# Reading the interface of a minibinder for protein adenylyltransferase

Target, protein adenylyltransferase: MRRKEEILSILSKQMPYLKERFSVNYIGLFGSYSRGDQKESSDIDILVEFNRPTFDNYMELIFYLEELFGKKIELVTKKSLNPEIAEYVLEDVIWCEA

Starting binder, 94 residues: LYYNLDAFPTGERDPKSGLSKIRVRVTEIDDPNDPENYISQRDFYVYAPDDSPRGLALAAWMVANEELGITNGAYFLMERDGNRVRFRQLEPIQ

Predicted structure:
């Protein structure tokens, strides 16, 4: 079971590719993995913003990250978050630096 | 106005192409908090490279594009449940 530091390191190394292939602007870790209370059954929760948020970029990024981490990815954007919980998610999020 | 797109494998393959036939059910919803009381529900059939979760997602995307004119995936949450992939719309597009 990976910890947040490893997940963020892997994402950071991938950032040039994520930006070019999937049009990623920002990507960050939130949820149980960002808090450190994840279980082996926990999905990895990722918050993303795309410059071009096409279905192709969205779905292909999910599957790419799932292959990369060997775990199910919950990939959300600000538009797909319930506005009532968005502030709490943004407090948890650890943004990956390029 | 909101859409849910559900992709299911049919188990059929086109013998010439080898592509898998996928059923995509489009549910048109006016109240996302009451999706069981939907406006309409239509099935579309499309061919994808296979019936894996990726193939199902691709099928749903093709229907969203071709039948609904929707290109922005950021308005949807992709969910998976057994042999089904769902794109659930959480924000109005217009």
């Amino acid at each position: 079971m990976r910890r947040k530091e490893e997940i963020l390191s892997i994402l950071s190394k991938q950032m040039p590719y994520l930006k070019e292939r999937f049009s990623v602007n920002y990507i960050g870790l939130f949820g149980s993995y960002s808090r450190g209370d994840q279980k082996e059954s926990s999905d990895i929760d990722i918050l993303v913003e795309f410059n071009r948020p096409t279905f192709d970029n969205y779905m292909e990024l999910i599957f790419y990250l799932e292959e990369l981490f060997g775990k199910k990815i919950e990939l959300v954007t600000k538009k797909s978050l319930n506005p009532e919980i968005a502030e709490y998610v943004l407090e948890d999020v650890i943004w990956c630096e390029a | 106005l909101y859409y849910n797109l559900d992709a299911f494998p049919t188990g059929e393959r086109d013998p010439k192409s080898g592509l898998s036939k996928i059923r995509v059910r489009v549910t048109e919803i006016d109240d996302p908090n009451d999706p069981e009381n939907y406006i309409s529900q239509r099935d579309f059939y499309v061919y994808a490279p296979d019936d894996s979760p990726r193939g199902l997602a691709l099928a749903a995307w093709m229907v969203a594009n071709e039948e609904l004119g929707i290109t922005n995936g950021a308005y949807f949450l992709m969910e998976r449940d057994g042999n089904r992939v769902r794109f659930r719309q959480l924000e109005p597009i217009q």

The target site has a helical stretch bearing hydrophobic Phe55, Tyr58, Met59, Ile62 and Phe63 alongside acidic Asp56, Glu60 and Glu66. A strand contributes Glu74 and Val76, and loops supply Pro53 and the run from Thr77 to Asn82.

All structures and binding outcomes here are computed, not measured. Each variant is built on, and compared with, the best design so far, called the current lead.

## 1. Leucine in place of Asn72

The starting binder has no reliable docked position, so the partners of its loop residue Asn72 are unknown. When leucine is introduced, predicted contact with the target weakens. The variant is also poorly placed, leaving no structural explanation, and Asn72 stays.

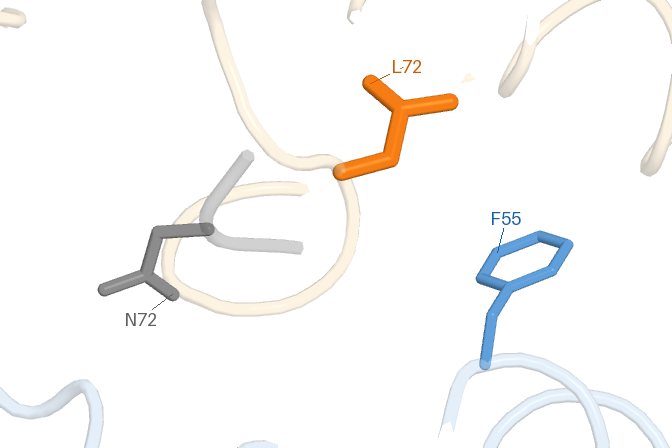
Leucine in place of Asn72 near target Phe55, with the old binder overlaid on the new pose (old side chain gray, new orange, target residues blue). Throughout, dashed lines are the polar contacts of just the one model drawn; only those that persist from model to model count as bonds in the text.

## 2. Tryptophan in place of Arg80

Arg80, on the binder's fourth strand, likewise has no assignable partners. Tryptophan likely makes the binder looser than the current lead. Without a dependable pose, the cost of trading a charge for an aromatic ring cannot be traced, and the mutation is dropped.

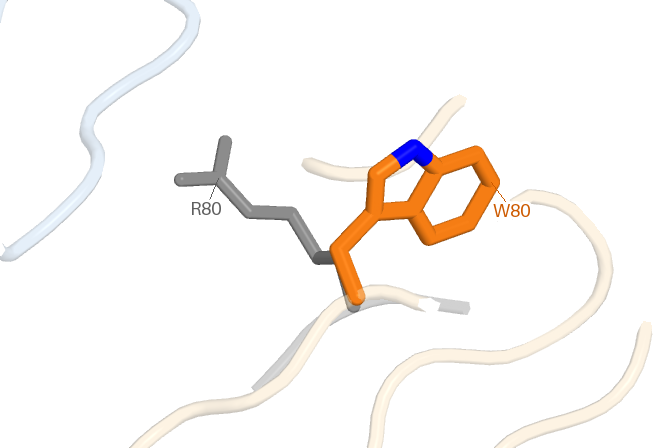
Tryptophan in place of Arg80, with the old binder overlaid on the new pose and no target residue close enough to draw.

## 3. Proline in place of Arg54

Arg54 lies in the binder's first helix, its contacts uncertain. Think of proline here as a predicted downgrade. The docking remains unresolved, so a role for the lost arginine side chain is only a guess. The lead is unchanged.

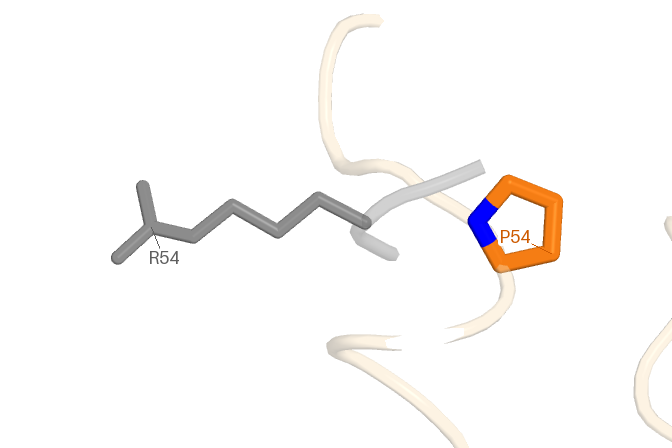
Proline in place of Arg54, with the old binder overlaid on the new pose and no target residue within drawing range.

## 4. Lysine in place of Arg54

Lysine preserves the positive charge at the same helical position, where arginine's partners are unknown. Predicted affinity for the target worsens. Again no trustworthy pose emerges, though charge alone seems unable to replace arginine in this background. The starting design remains the lead.

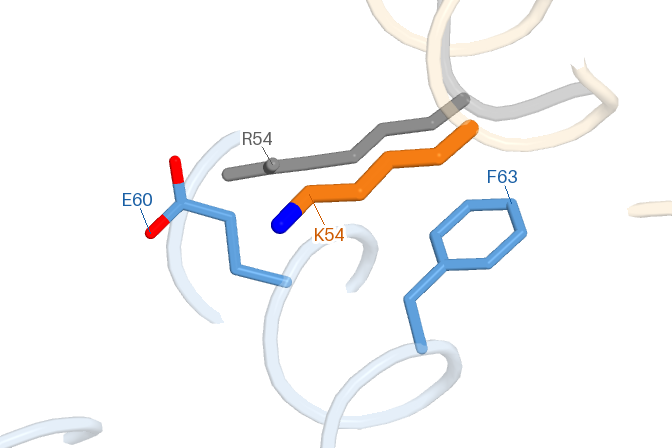
Lysine in place of Arg54, with target Glu60 and Phe63.

## 5. Arginine in place of Leu77

Leu77 is a hydrophobic residue on the binder's fourth strand, with no established contacts. With arginine there, predicted binding improves greatly, and the complex takes on a credible pose.

Arg77 forms a salt bridge with target Glu74, rests against Val76 and hydrogen-bonds to the backbone of Ser80. Arginine probably suits this mixed surface because its hydrocarbon stem can pack while its charged tip reaches polar partners that leucine cannot engage. This variant becomes the lead.

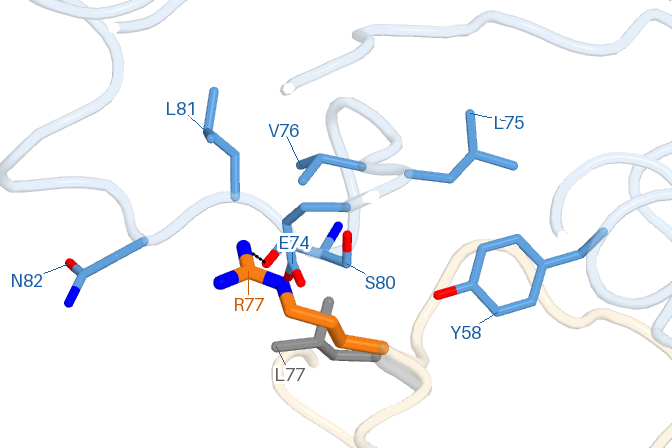
Arginine in place of Leu77, with target residues including Glu74, Val76 and Ser80.

## 6. Alanine in place of Gly73

Gly73, in a binder loop, shares a backbone-to-backbone hydrogen bond with target Pro53. The computed outcome for alanine, against the current lead, is a large gain.

Ala73 keeps that bond and adds packing against target Phe55 and Tyr58. Its methyl group plausibly fills space beside the rings while restraining a flexible loop. The gain comes despite losses elsewhere: binder Leu58 leaves target Met59, and the backbone hydrogen bonds from binder Thr71 to target Phe55 and from binder Phe76 to target Tyr58 disappear. Ala73 is carried forward.

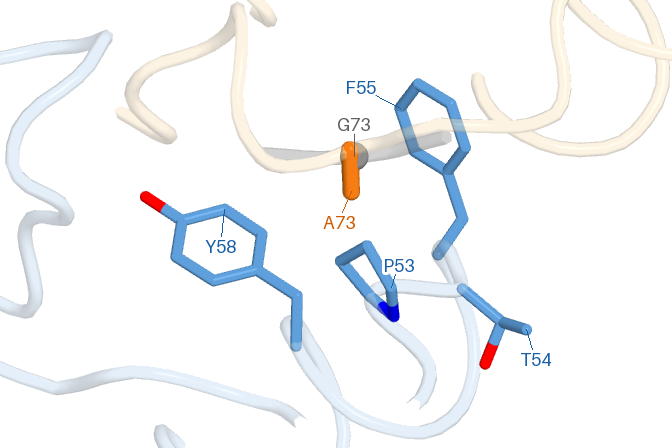
Alanine in place of Gly73, with target Pro53, Thr54, Phe55 and Tyr58.

## 7. Methionine in place of Trp61

Trp61, on the binder's first helix, lies against target Phe55, Asp56 and Met59. When methionine takes over, modelled contact with the target strengthens.

Met61 touches the same residues, and binder Leu58 regains target Met59. A side chain slimmer than tryptophan may let the helix settle more comfortably. Met61 joins the lead.

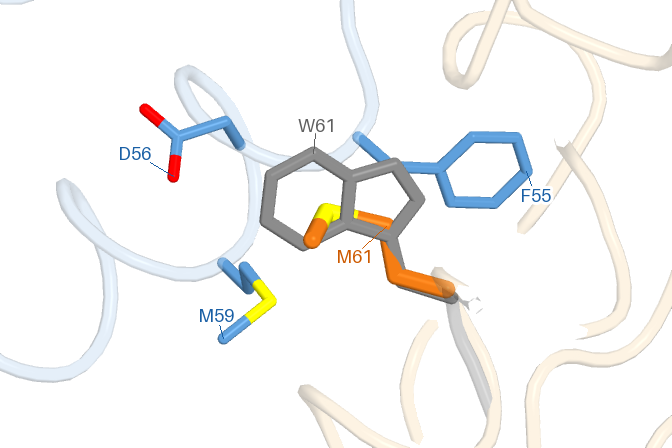
Methionine in place of Trp61, with target Phe55, Asp56 and Met59.

## 8. Isoleucine in place of Met61

Binder Met61 spans target Phe55, Asp56 and Met59. Branched isoleucine likely makes the binder neither tighter nor looser than the current lead.

Ile61 retains Phe55 and Met59 but not Asp56. Meanwhile binder Ala74 picks up target Lys79, and binder Ala57 loses target Phe63. Either medium-sized hydrophobic residue appears adequate, and Met61 stays.

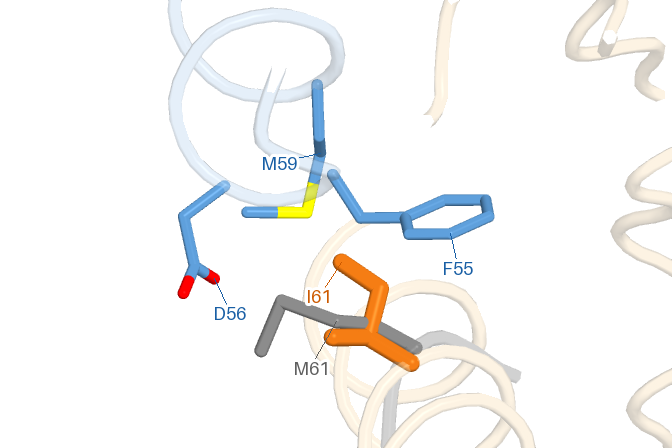
Isoleucine in place of Met61, with target Phe55, Asp56 and Met59.

## 9. Tryptophan in place of Thr71

The binder's loop residue Thr71 only grazes target Pro53, Thr54 and Phe55. Think of tryptophan as a neutral mutation for predicted binding. Trp71 does lean on Pro53 and Thr54, but the cost of immobilizing a bulky ring may offset that packing. The lead keeps threonine.

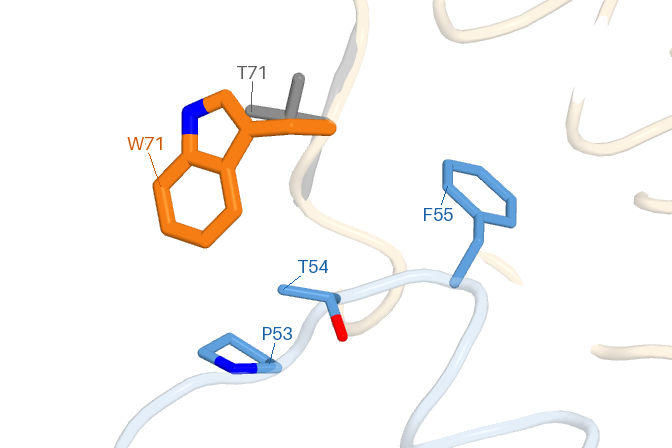
Tryptophan in place of Thr71, with target Pro53, Thr54 and Phe55.

## 10. Valine in place of Phe76

Phe76, on the binder's fourth strand, sits against target Phe55. On changing it to valine, predicted affinity falls.

Val76 still reaches Phe55, but binder Asn72, Ala74 and Glu91 lose their packing against target Pro53, Thr77 and Lys79, respectively. The larger ring may therefore help position the surrounding loops. Phe76 is retained.

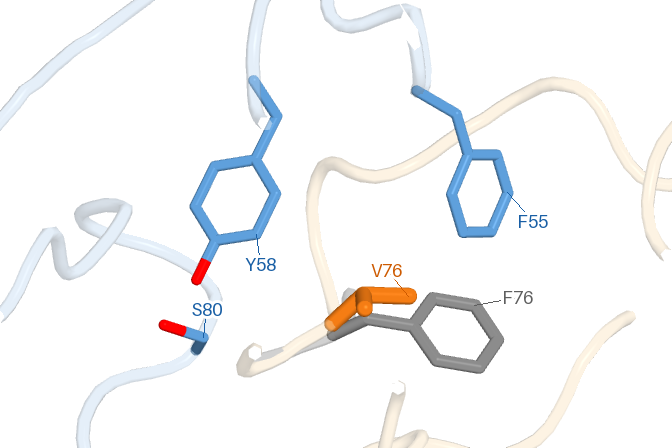
Valine in place of Phe76, with target Phe55, Tyr58 and Ser80.

## 11. Lysine in place of Arg80

In the current lead, Arg80 forms a salt bridge with target Glu66 and touches target Lys72. With lysine, predicted binding holds steady.

Lys80 keeps the bridge and gives up Lys72, while binder Met78 gains target Met59. A positive charge may be what matters, consistent with tryptophan's earlier loss, although that comparison lacked a reliable pose. Arg80 stays.

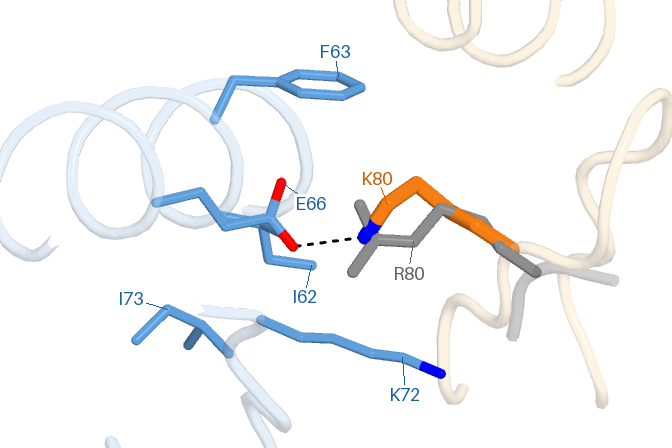
Lysine in place of Arg80, with target residues including Glu66 and Lys72.

## 12. Glutamine in place of Glu91

Glu91, in a loop near the binder's end, rests against target Lys79. The predicted outcome for glutamine, relative to the current lead, is a gain.

Gln91 preserves the packing and adds a hydrogen bond to the Lys79 backbone. Glutamate had no salt bridge with this lysine despite its opposite charge, and a neutral amide, able to donate hydrogen bonds, probably suits the backbone better. Gln91 is carried forward.

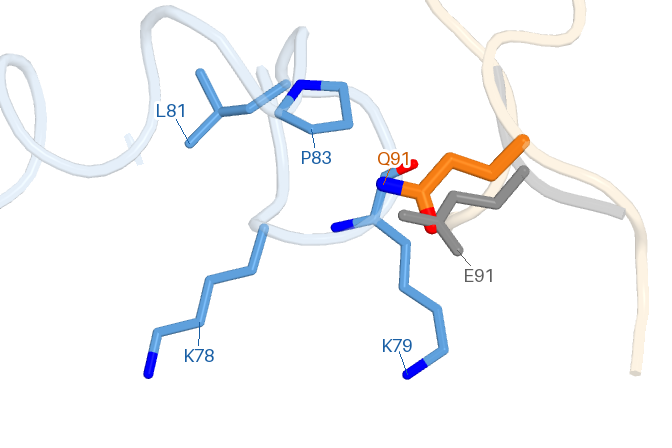
Glutamine in place of Glu91, with target Lys78, Lys79, Leu81 and Pro83.

## 13. Arginine in place of Ala74

Binder loop residue Ala74 touches target Pro53 and Thr77 and makes a backbone hydrogen bond to Thr77. When arginine is substituted, binding is expected to persist about unchanged.

Arg74 keeps those interactions, adding a salt bridge to target Glu49 and packing against Lys79. The cost of shedding water and ordering a long side chain may cancel the benefit. The lead retains alanine.

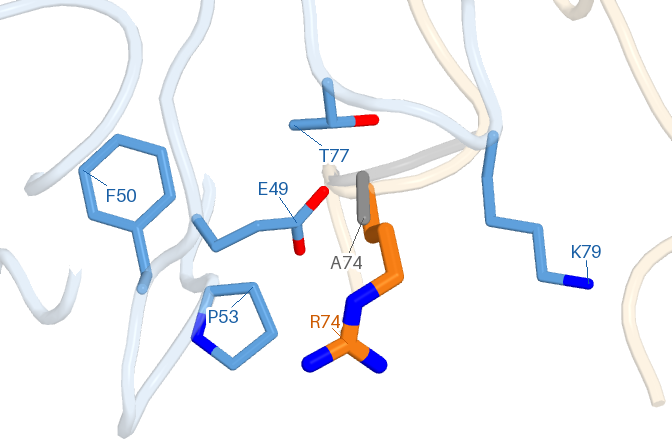
Arginine in place of Ala74, with target Glu49, Phe50, Pro53, Thr77 and Lys79.

## 14. Serine in place of Gln91

Binder Gln91 both packs against target Lys79 and bonds to its backbone. Serine likely leaves predicted binding neither tighter nor looser. Ser91 keeps only the hydrogen bond, whereas glutamate had only the packing, which suggests that the bond matters more. Gln91 remains.

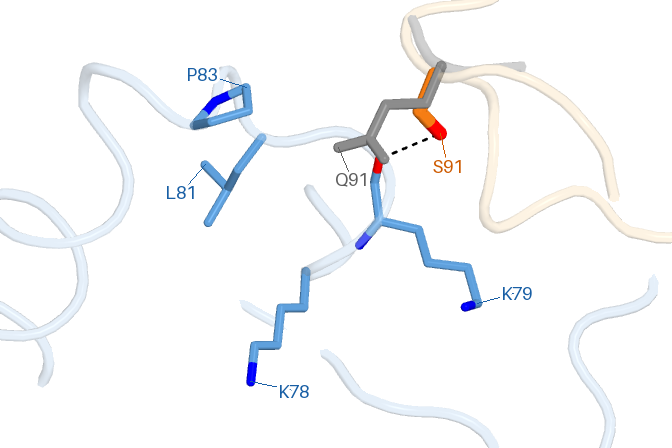
Serine in place of Gln91, with target Lys78, Lys79, Leu81 and Pro83.

## 15. Tyrosine in place of Arg54

Binder Arg54 now forms a salt bridge with target Glu60 and lies against Phe63. Think of tyrosine as an even trade in predicted binding.

Tyr54 hydrogen-bonds to Glu60 and packs against it, Met59 and Phe63, perhaps compensating for the lost bridge. Proline and lysine were tested in the poorly docked starting design, so their losses are not directly comparable. Arg54 stays.

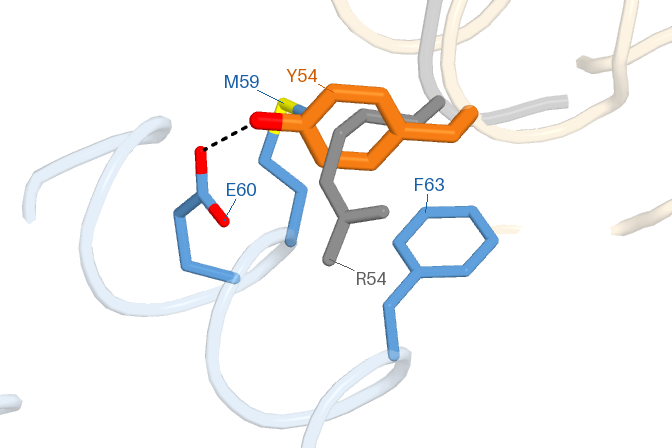
Tyrosine in place of Arg54, with target Met59, Glu60 and Phe63.

## 16. Aspartate in place of Asn72

In the current lead, loop residue Asn72 touches target Pro53. On changing it to aspartate, computed affinity is maintained. Asp72 exchanges that contact for a salt bridge with target Lys79, apparently of similar worth. The lead keeps asparagine.

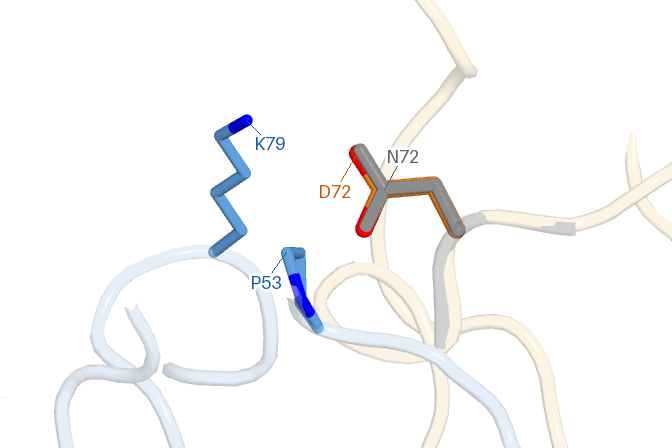
Aspartate in place of Asn72, with target Pro53 and Lys79.

## The best design

Variant 12 is the overall best, carrying Met61, Ala73, Arg77 and Gln91. Its predicted binding is far better than the start's, and its interface is modelled with confidence.

Final sequence: LYYNLDAFPTGERDPKSGLSKIRVRVTEIDDPNDPENYISQRDFYVYAPDDSPRGLALAAMMVANEELGITNAAYFRMERDGNRVRFRQLQPIQ

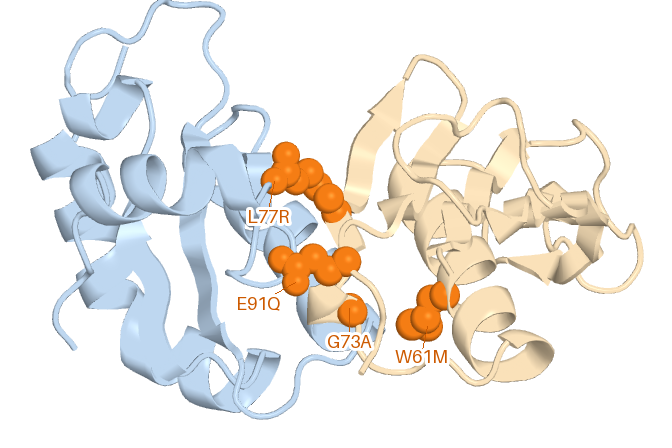
The whole final complex, with the target pale blue, the binder pale orange and side chains that differ from the start as orange spheres.

## What this target wants from a binder

The predictions favor well-fitted hydrophobic cover for the target's helical face. Binder Met61, Ala64, Ile70, Ala73, Phe76 and Phe87 surround target Phe55, while binder Ala57, Leu58 and Met78 between them cover target Tyr58, Met59, Ile62 and Phe63. Size preferences are local: alanine over glycine at binder position 73, methionine or isoleucine over tryptophan at 61, and phenylalanine over valine at 76.

Around that patch, they favor arginine at binder position 77, reaching target Val76 and the Ser80 backbone; its Glu74 salt bridge is absent from the final model and may be dispensable. Binder position 80 suits arginine or lysine opposite target Glu66, position 54 suits arginine or tyrosine spanning target Glu60 and Phe63, and position 91 suits glutamine or serine bonding to the target's Lys79 backbone.

The predictions argue against leucine at binder position 77 and glutamate at 91. On the less certain evidence of the starting design, they also disfavor leucine at 72, tryptophan at 80, and proline or lysine at 54. Larger side chains at 71 and 74 add contacts without improving predicted binding, so extra contact alone is no reason to keep a mutation.